Tuning a nanobody against ElfD, candidate by candidate

The target is the putative fimbrial chaperone ElfD: MRLLPIMFLLAAFSSYSEAKAGGVGLSVTRMVYLSSVNQASLSLRNTNKSDPFLIQSWIENEQGERSNDFVITPPLFVLKPSSENALKVIFSGKPKYKDRETLYWLTAKAIPQTTEDTHKSVLHFASASRIKLIYRPAELSAQADKAWKLITGELHYNRLILKNPTPYYITLIELNVDGKTVKPRMLAPKSETELEGEFPLAKQFSYRTINDYGAWTAEVTQQLKSY

The starting binder is a nanobody: QVQLVESGGGLVQAGGSLRLSCAASGFTYVPVFAAWYRQAPGKEREWVAAINVVFGTTKYADSVKGRFTISRDNAKNTVYLQMNSLKPEDTAVYYCYVESMDEYWGQGTQVTVSA

Computed backbone of the complex, before any changes:
Amino acid sequence: MRLLPIMFLLAAFSSYSEAKAGGVGLSVTRMVYLSSVNQASLSLRNTNKSDPFLIQSWIENEQGERSNDFVITPPLFVLKPSSENALKVIFSGKPKYKDRETLYWLTAKAIPQTTEDTHKSVLHFASASRIKLIYRPAELSAQADKAWKLITGELHYNRLILKNPTPYYITLIELNVDGKTVKPRMLAPKSETELEGEFPLAKQFSYRTINDYGAWTAEVTQQLKSY
Amino acid sequence: QVQLVESGGGLVQAGGSLRLSCAASGFTYVPVFAAWYRQAPGKEREWVAAINVVFGTTKYADSVKGRFTISRDNAKNTVYLQMNSLKPEDTAVYYCYVESMDEYWGQGTQVTVSA
């Protein structure tokens, strides 16, 4: 059946090469950093079987500007093929707020060795991973796992405004208005967000969130207040 | 810019198999997680399986464990759901979900399992 045609063997090797082109990634999409800890860590893995990557990591504020509020170590290192390493994240700045969370971005960029063959294995994908880094004052820990239920909504004619009265970033997922799917959003602490589109005569909305551990919460259904 | 295109759905008899594909494009940052969700008529959307796109670690809902396998081909930027030993209760619209910096959903593909 699989007789020896060299083309078939080359196809098998090609499939193997494509699987090896995975590169470097992080284990999570978010990290909550409590003010009470002195460091946190997260894992990076290189799933490429043959190619090392130079890893450059940094922290940005919510606006995407480089920030020195965190130290990330090591900021630059080589991640060998088929290996895993940890980044340490240490808050060293001053808290922007004592009464709410602050959002940062952690970026880890994988830089391949400069060869013509490396170009084929990596450059199909974005070469960087970027996750939410949420600084949480320790006194906020007690209510964090329940606050996601507290989103409210207001209908002003046909414009729908979601309100996050909590001190937490809340990532809405599976957002629906009167059963119609709406683009998911992250809501900043103590914020209002207008949803795209028009929602005439809408009566209720429902949502799920992503918690600190990356898991989805149960669905919440809320009534809209009309104005 | 980001697109998730599901394919591979269809009609199959109980005990049969289907393979769903989710082709992803337009990402600025490397996806971290991919998952499959499903929604049967009149029910809430439920999680089915998840994979860390780079680490390859997987998790499954109890209802599909041992029958479904999530996998990925990072060179093709594609996530798969191999569905074996299908049951009528697996009938649903299956949605691809990808998490990078933001959260993205596909449009869904119908899977129908006849008795």

The site spans the target's loop from G23 to R30, a strand from S127 to K132, and a patch around I173 and W216. The nanobody's CDR1 lies along the strand, CDR2 meets the loop, and CDR3 and nearby framework residues cover the patch. Numbering runs sequentially along each chain, with no antibody scheme. All structures and outcomes here are computed predictions, untested by experiment.

Each candidate mutates the best design so far and is compared with it.

Q: What's the verdict on V to A at position 30, F to N at 55 and E to L at 103?

A: Unfavourable, with weaker predicted binding. In the starting binder, V30 lies against target A126 to A128, F55 rests on L26, S27 and S43 to R45, and E103 forms salt bridges with R30 and K132. The candidate has no reliable pose, and any of the three mutations could be responsible.

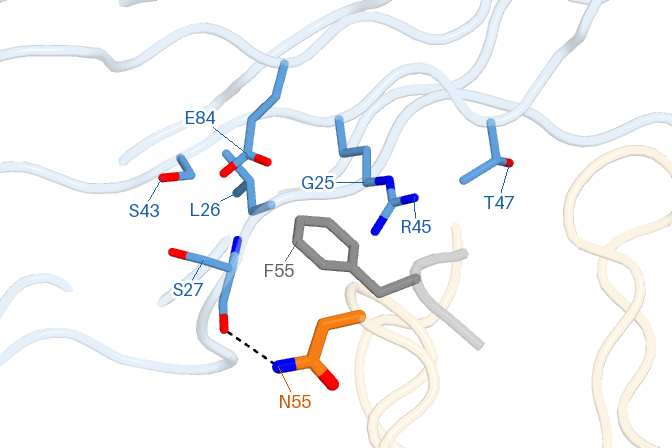
F to N at position 55 near target L26, S27 and R45, with the old side chain gray, the new one orange and the target's residues blue. Throughout, dashed lines are the polar contacts of just the one model drawn; only those that persist from model to model count as bonds in the text.

Q: Is the candidate with Y to F at position 29, F to Y at 55 and S to W at 100 worse at binding?

A: Yes, it is predicted to be far worse. Binder Y29 loses the hydroxyl suited to its hydrogen bond with target R130, while position 55 gains a hydroxyl. S100, which only grazes target T29 and R130, becomes very bulky. No convincing complex emerges to separate these effects.

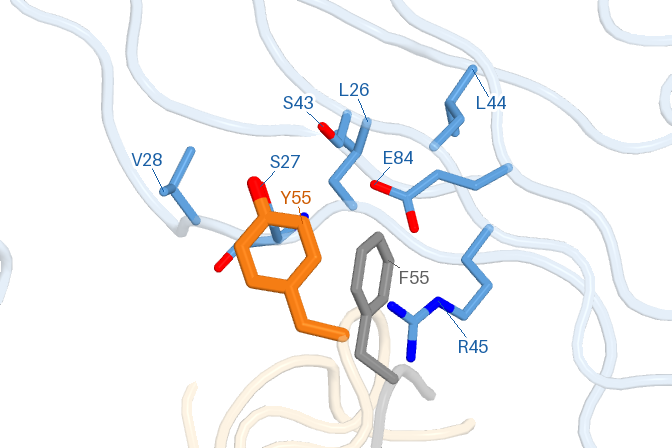
F to Y at position 55, laid onto the earlier pose, with target L26, S27 and R45.

Q: What happens to binding with Y to F at position 29 alone?

A: It likely goes down sharply, and the binder's placement becomes uncertain. Y29 sits against target A128 and R130 and hydrogen-bonds to the arginine. Phenylalanine keeps the ring, so the hydroxyl appears to matter. This mutation could by itself account for the previous result.

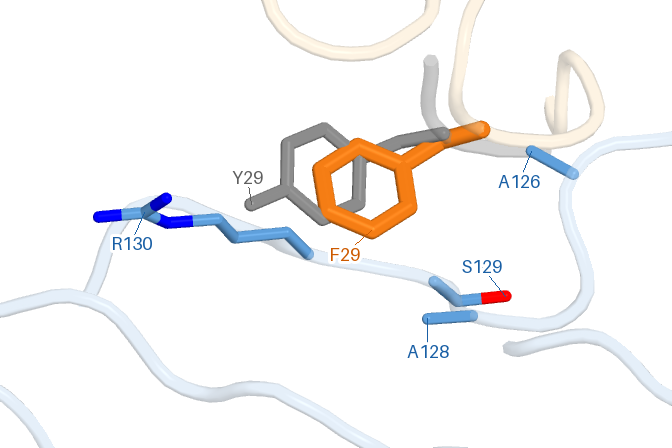
Y to F at position 29, laid onto the earlier pose, with target A128 and R130.

Q: Is F to N at position 27, with T to N at 28, enhancing, neutral or detrimental for affinity?

A: Strongly detrimental, as modelled, with no dependable pose. Both CDR1 residues merely brush target A126, so their contacts don't explain it. F27 often helps support CDR1 in nanobodies, and a small polar replacement may unsettle the loop.

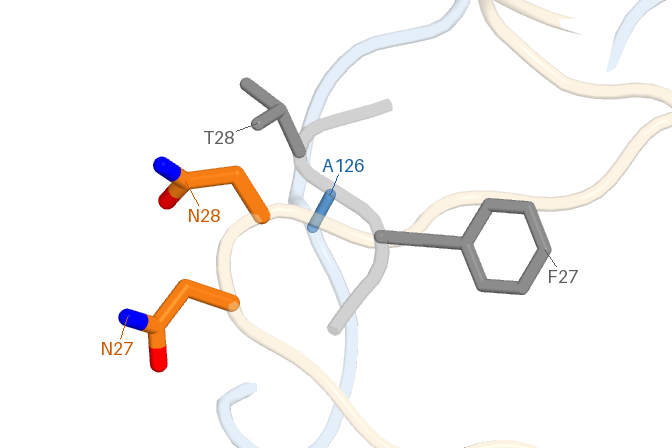
F to N at position 27 and T to N at 28, laid onto the earlier pose, with target A126.

Q: Does the candidate with Y to G at position 97 and S to Y at 100 lose affinity?

A: Yes, a large loss is predicted, and the pose is unresolved. Glycine removes the binder ring that lies on target I173 and W216, while tyrosine may crowd the space near target T29 and R130. Either could be the cause.

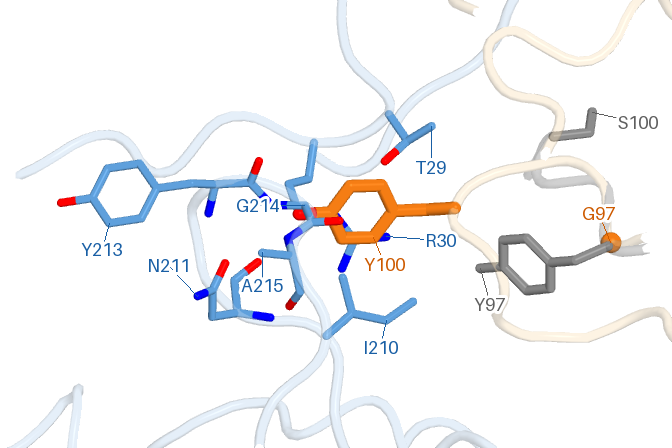
Y to G at position 97 and S to Y at 100, laid onto the earlier pose, with target T29, R30 and I210.

Q: Would N to F at position 52 strengthen the binder's grip?

A: Yes, predicted binding strengthens greatly. In CDR2, N52 makes a hydrogen bond to the target's S27 backbone, whereas F52 spreads over S27, V28 and T29. Covering more of this loop plausibly outweighs the lost bond. Binder V54, F55 and E103 also pick up target G23, E84 and T171 respectively, though binder V32 leaves V28. This becomes the best design so far.

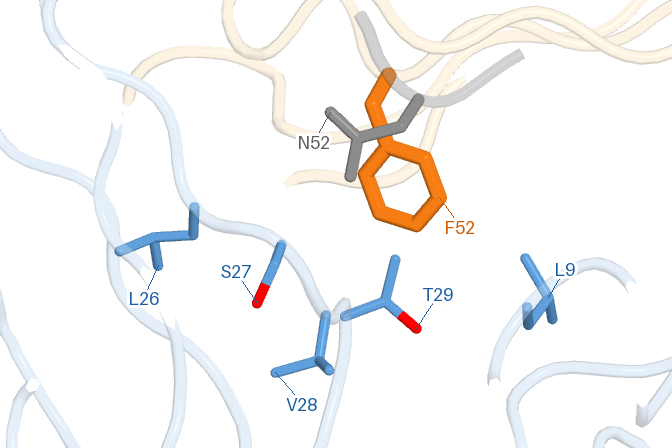
N to F at position 52, with target S27, V28 and T29.

Q: What's the verdict on Y to N at position 29, G to E at 56 and K to N at 59?

A: Very unfavourable, with much weaker predicted binding and no trustworthy pose. Binder G56 and K59 have no steady target contacts to lose. Removing the Y29 ring from target A128 and R130 is the natural suspect, though it isn't isolated here.

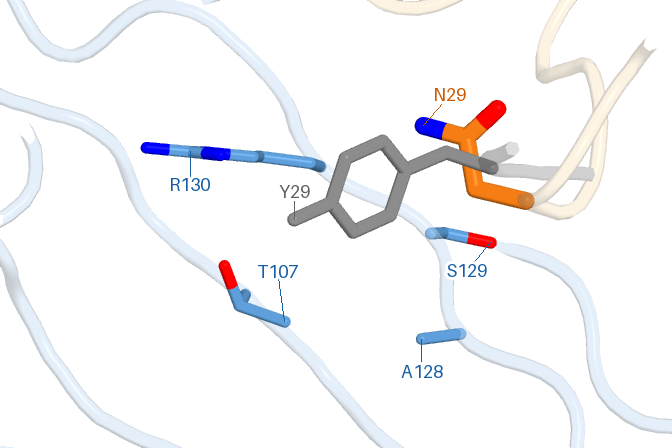
Y to N at position 29, laid onto the earlier pose, with target A128 and R130.

Q: Is the candidate with V to T at position 30, V to I at 32 and M to E at 101 worse at binding?

A: No, it is predicted to be better, and all three mutations carry forward. Binder T30 keeps the backbone pairing with target A128 and adds another hydrogen bond to that backbone. The longer I32 reaches target L26 as well as T29. E101 gives up methionine's contact with target W105 but stays against R130, where a negative charge may suit, although no salt bridge is modelled.

The pose shifts too. Binder V54 meets target T47, F33 leaves T29, and F52 leaves V28 and T29. No single mutation can take the credit.

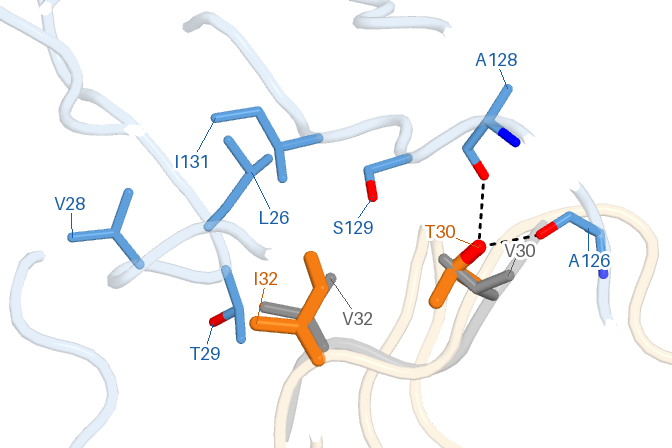
V to T at position 30 and V to I at 32, with target L26, T29 and A128.

Q: What happens to binding with Y to D at position 29, S to P at 100 and E to M at 101?

A: It likely falls steeply, with no settled pose. Binder Y29, now modelled against target A128 and R130 without its hydrogen bond, loses its ring. Proline may distort CDR3, and methionine removes the charge beside R130. Their shares of the loss are unknown.

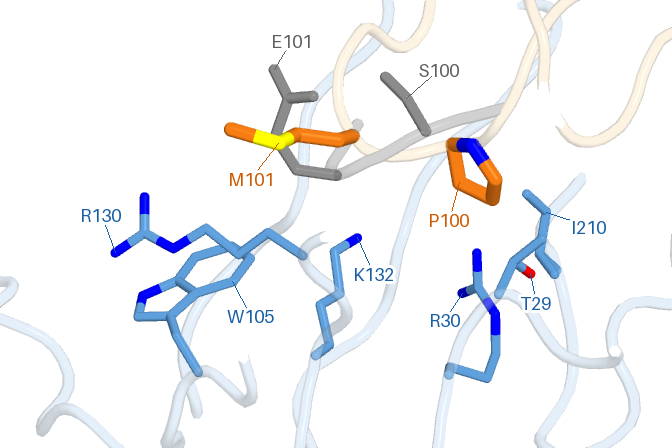
S to P at position 100 and E to M at 101, laid onto the earlier pose, with target T29, W105 and R130.

Q: How does T to V at position 30 classify: enhancing, neutral or detrimental?

A: Neutral for predicted affinity, so T30 stays. Valine trades the extra hydrogen bond for packing on target S127 and A128, and the backbone pairing survives. Either small branched side chain seems to serve, which suggests the earlier gain owes more to binder I32, E101 or both.

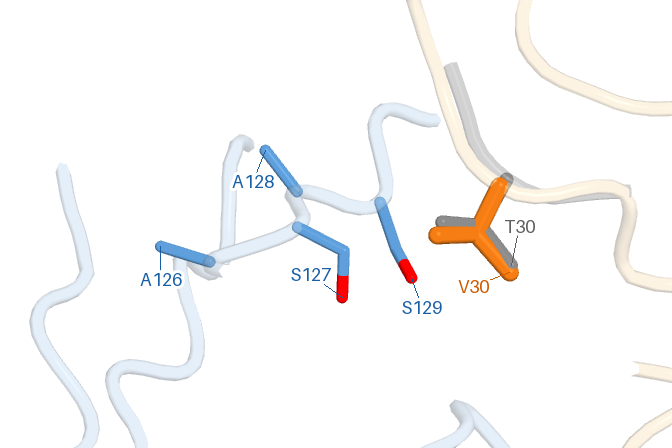
T to V at position 30, with target S127 and A128.

Q: Does the binder lose affinity with Y to D at position 29 alone?

A: Yes, much of its predicted affinity is lost, along with a clear pose. Aspartate might be expected to attract target R130, but it is short and probably cannot cover A128 and the arginine's side chain as tyrosine does.

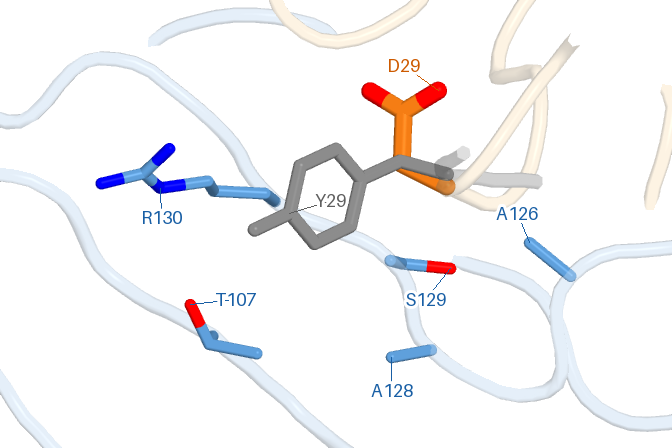
Y to D at position 29, laid onto the earlier pose, with target A128 and R130.

Q: Would Y to E at position 29 strengthen the grip?

A: No, the modelled grip is far weaker, and the binder again cannot be placed reliably. Glutamate's extra reach toward target R130 is no substitute for tyrosine. Since phenylalanine also fares badly, the position seems to need both ring and hydroxyl.

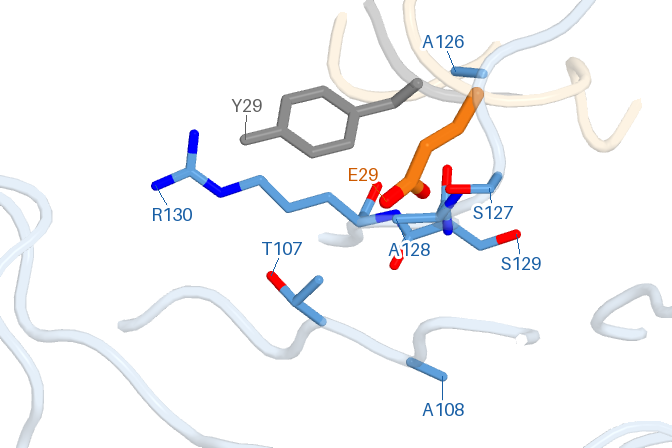
Y to E at position 29, laid onto the earlier pose, with target A128, S129 and R130.

Q: What's the verdict on F to Q at position 52, F to W at 55 and G to Y at 56?

A: Neutral. Predicted binding is about unchanged, and none of these is kept. Binder Q52 still lies on target S27 and adds a hydrogen bond to its backbone. W55 keeps L26, S27 and R45, reaches S43 and bonds to the G25 backbone. Y56 only skims target A21, G22 and T47. CDR2 seems to have more than one way to cover this loop, though gains and losses could be cancelling.

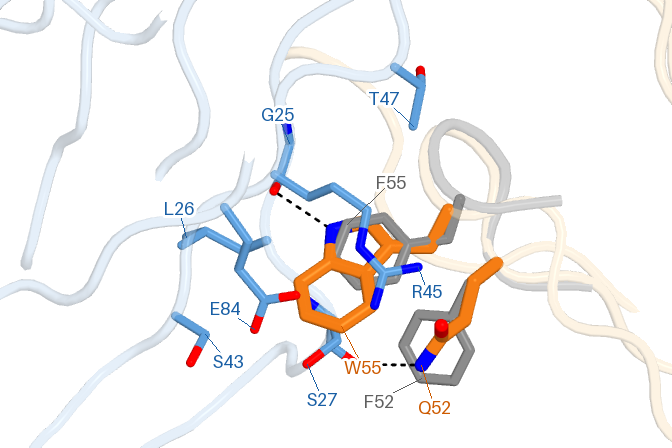
F to Q at position 52 and F to W at 55, with target G25, S27 and R45.

Q: Is the candidate with F to L at position 55 and E to I at 103 worse at binding?

A: No, the prediction is better, and this becomes the best design so far. Binder L55 covers the same target residues as phenylalanine, G25 to S27 and R45, with less bulk. I103 gives up salt bridges to target R30 and K132 and contacts with T171 and I210, keeping I173 and gaining P184. The pose shifts, and binder V54 leaves target T47. A nonpolar side chain may suit I173 and P184 better than a charged one, but the two mutations share the result.

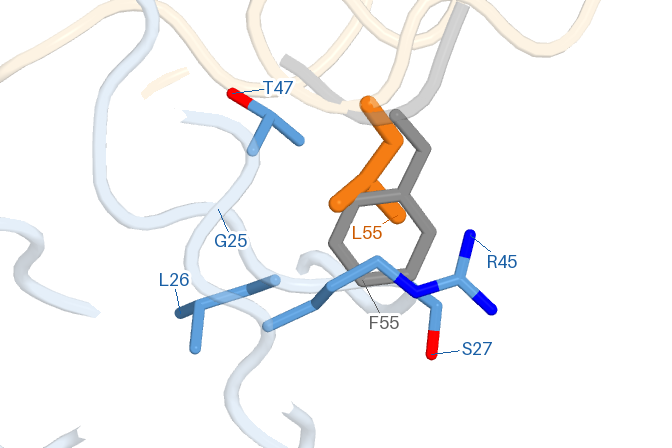
F to L at position 55, with target G25, L26, S27 and R45.

Q: What happens to binding with L to F at position 55 and E to M at 101?

A: It likely drops a long way. Binder F55 adds target S43, E84 and a backbone hydrogen bond to R45, and M101 regains target W105. As the pose shifts, binder I32, F33 and F52 also gain contacts. These additions don't explain the loss. Removing the negative charge beside target R130 may matter, as may the larger side chain at 55.

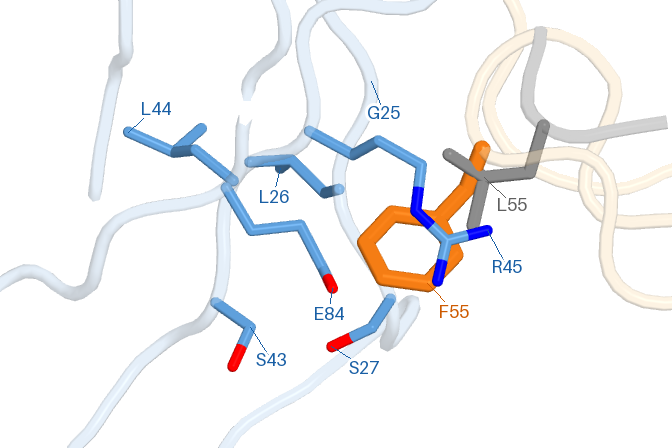
L to F at position 55, with target S43, R45 and E84.

Q: Is L to W at position 55, with E to W at 101, enhancing, neutral or detrimental?

A: Detrimental to predicted affinity. Binder W55 adds target S43 and a hydrogen bond to the G25 backbone, and W101 lies on target W105 and R130, while binder V54 loses G23. Tryptophan at 55 appeared in a neutral candidate earlier, so suspicion leans toward replacing E101, without proof.

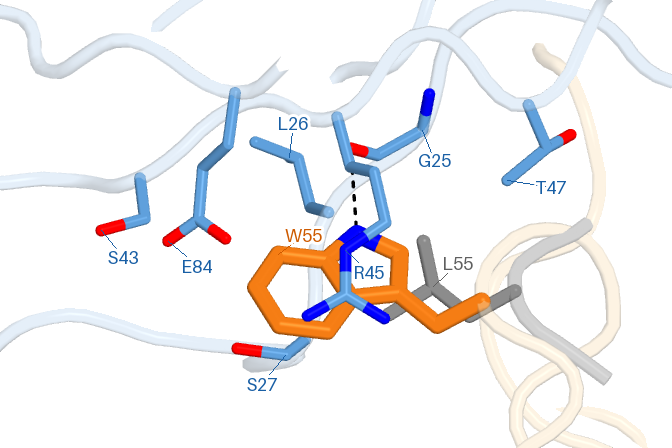
L to W at position 55, with target G25, S43 and R45.

The best design overall carries V to T at position 30, V to I at 32, N to F at 52, F to L at 55, M to E at 101 and E to I at 103. It is predicted to bind far better than the start, with a confidently modelled interface.

Its sequence is: QVQLVESGGGLVQAGGSLRLSCAASGFTYTPIFAAWYRQAPGKEREWVAAIFVVLGTTKYADSVKGRFTISRDNAKNTVYLQMNSLKPEDTAVYYCYVESEDIYWGQGTQVTVSA

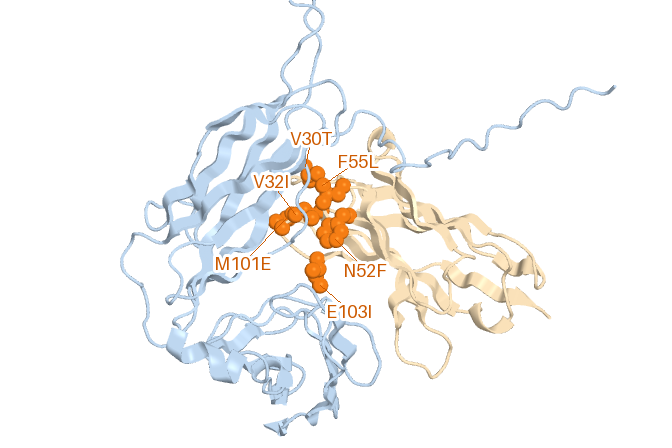
The final complex, with the target pale blue, the binder pale orange and the side chains that differ from the start as orange spheres.

So what does ElfD want? Along its strand, the predictions favor tyrosine at binder position 29, against target A128 and R130, and threonine or valine at 30, pairing backbone to backbone with A128. Over the target's G23 to T29 loop they favor nonpolar cover from I32, F52, V54 and L55. F52 brings the one large gain traced to a single mutation, although glutamine is tolerated there alongside other changes.

In CDR3, the predictions favor glutamate at 101 beside target R130 and isoleucine at 103 on I173 and P184, each supported only in combination. The final model also keeps binder Y37, Y97 and W105 on target W216, and E99 paired with target R30. Framework E44 and R45 form salt bridges with target R208 and E174. Of these retained residues, only Y97 is ever mutated, and never alone.

Above all, the predictions argue against replacing Y29. More tentatively, they argue against asparagines at 27 and 28, glycine at 97, bulky residues or proline at 100, and large nonpolar replacements for E101. Extra contacts alone are no guarantee of better predicted binding.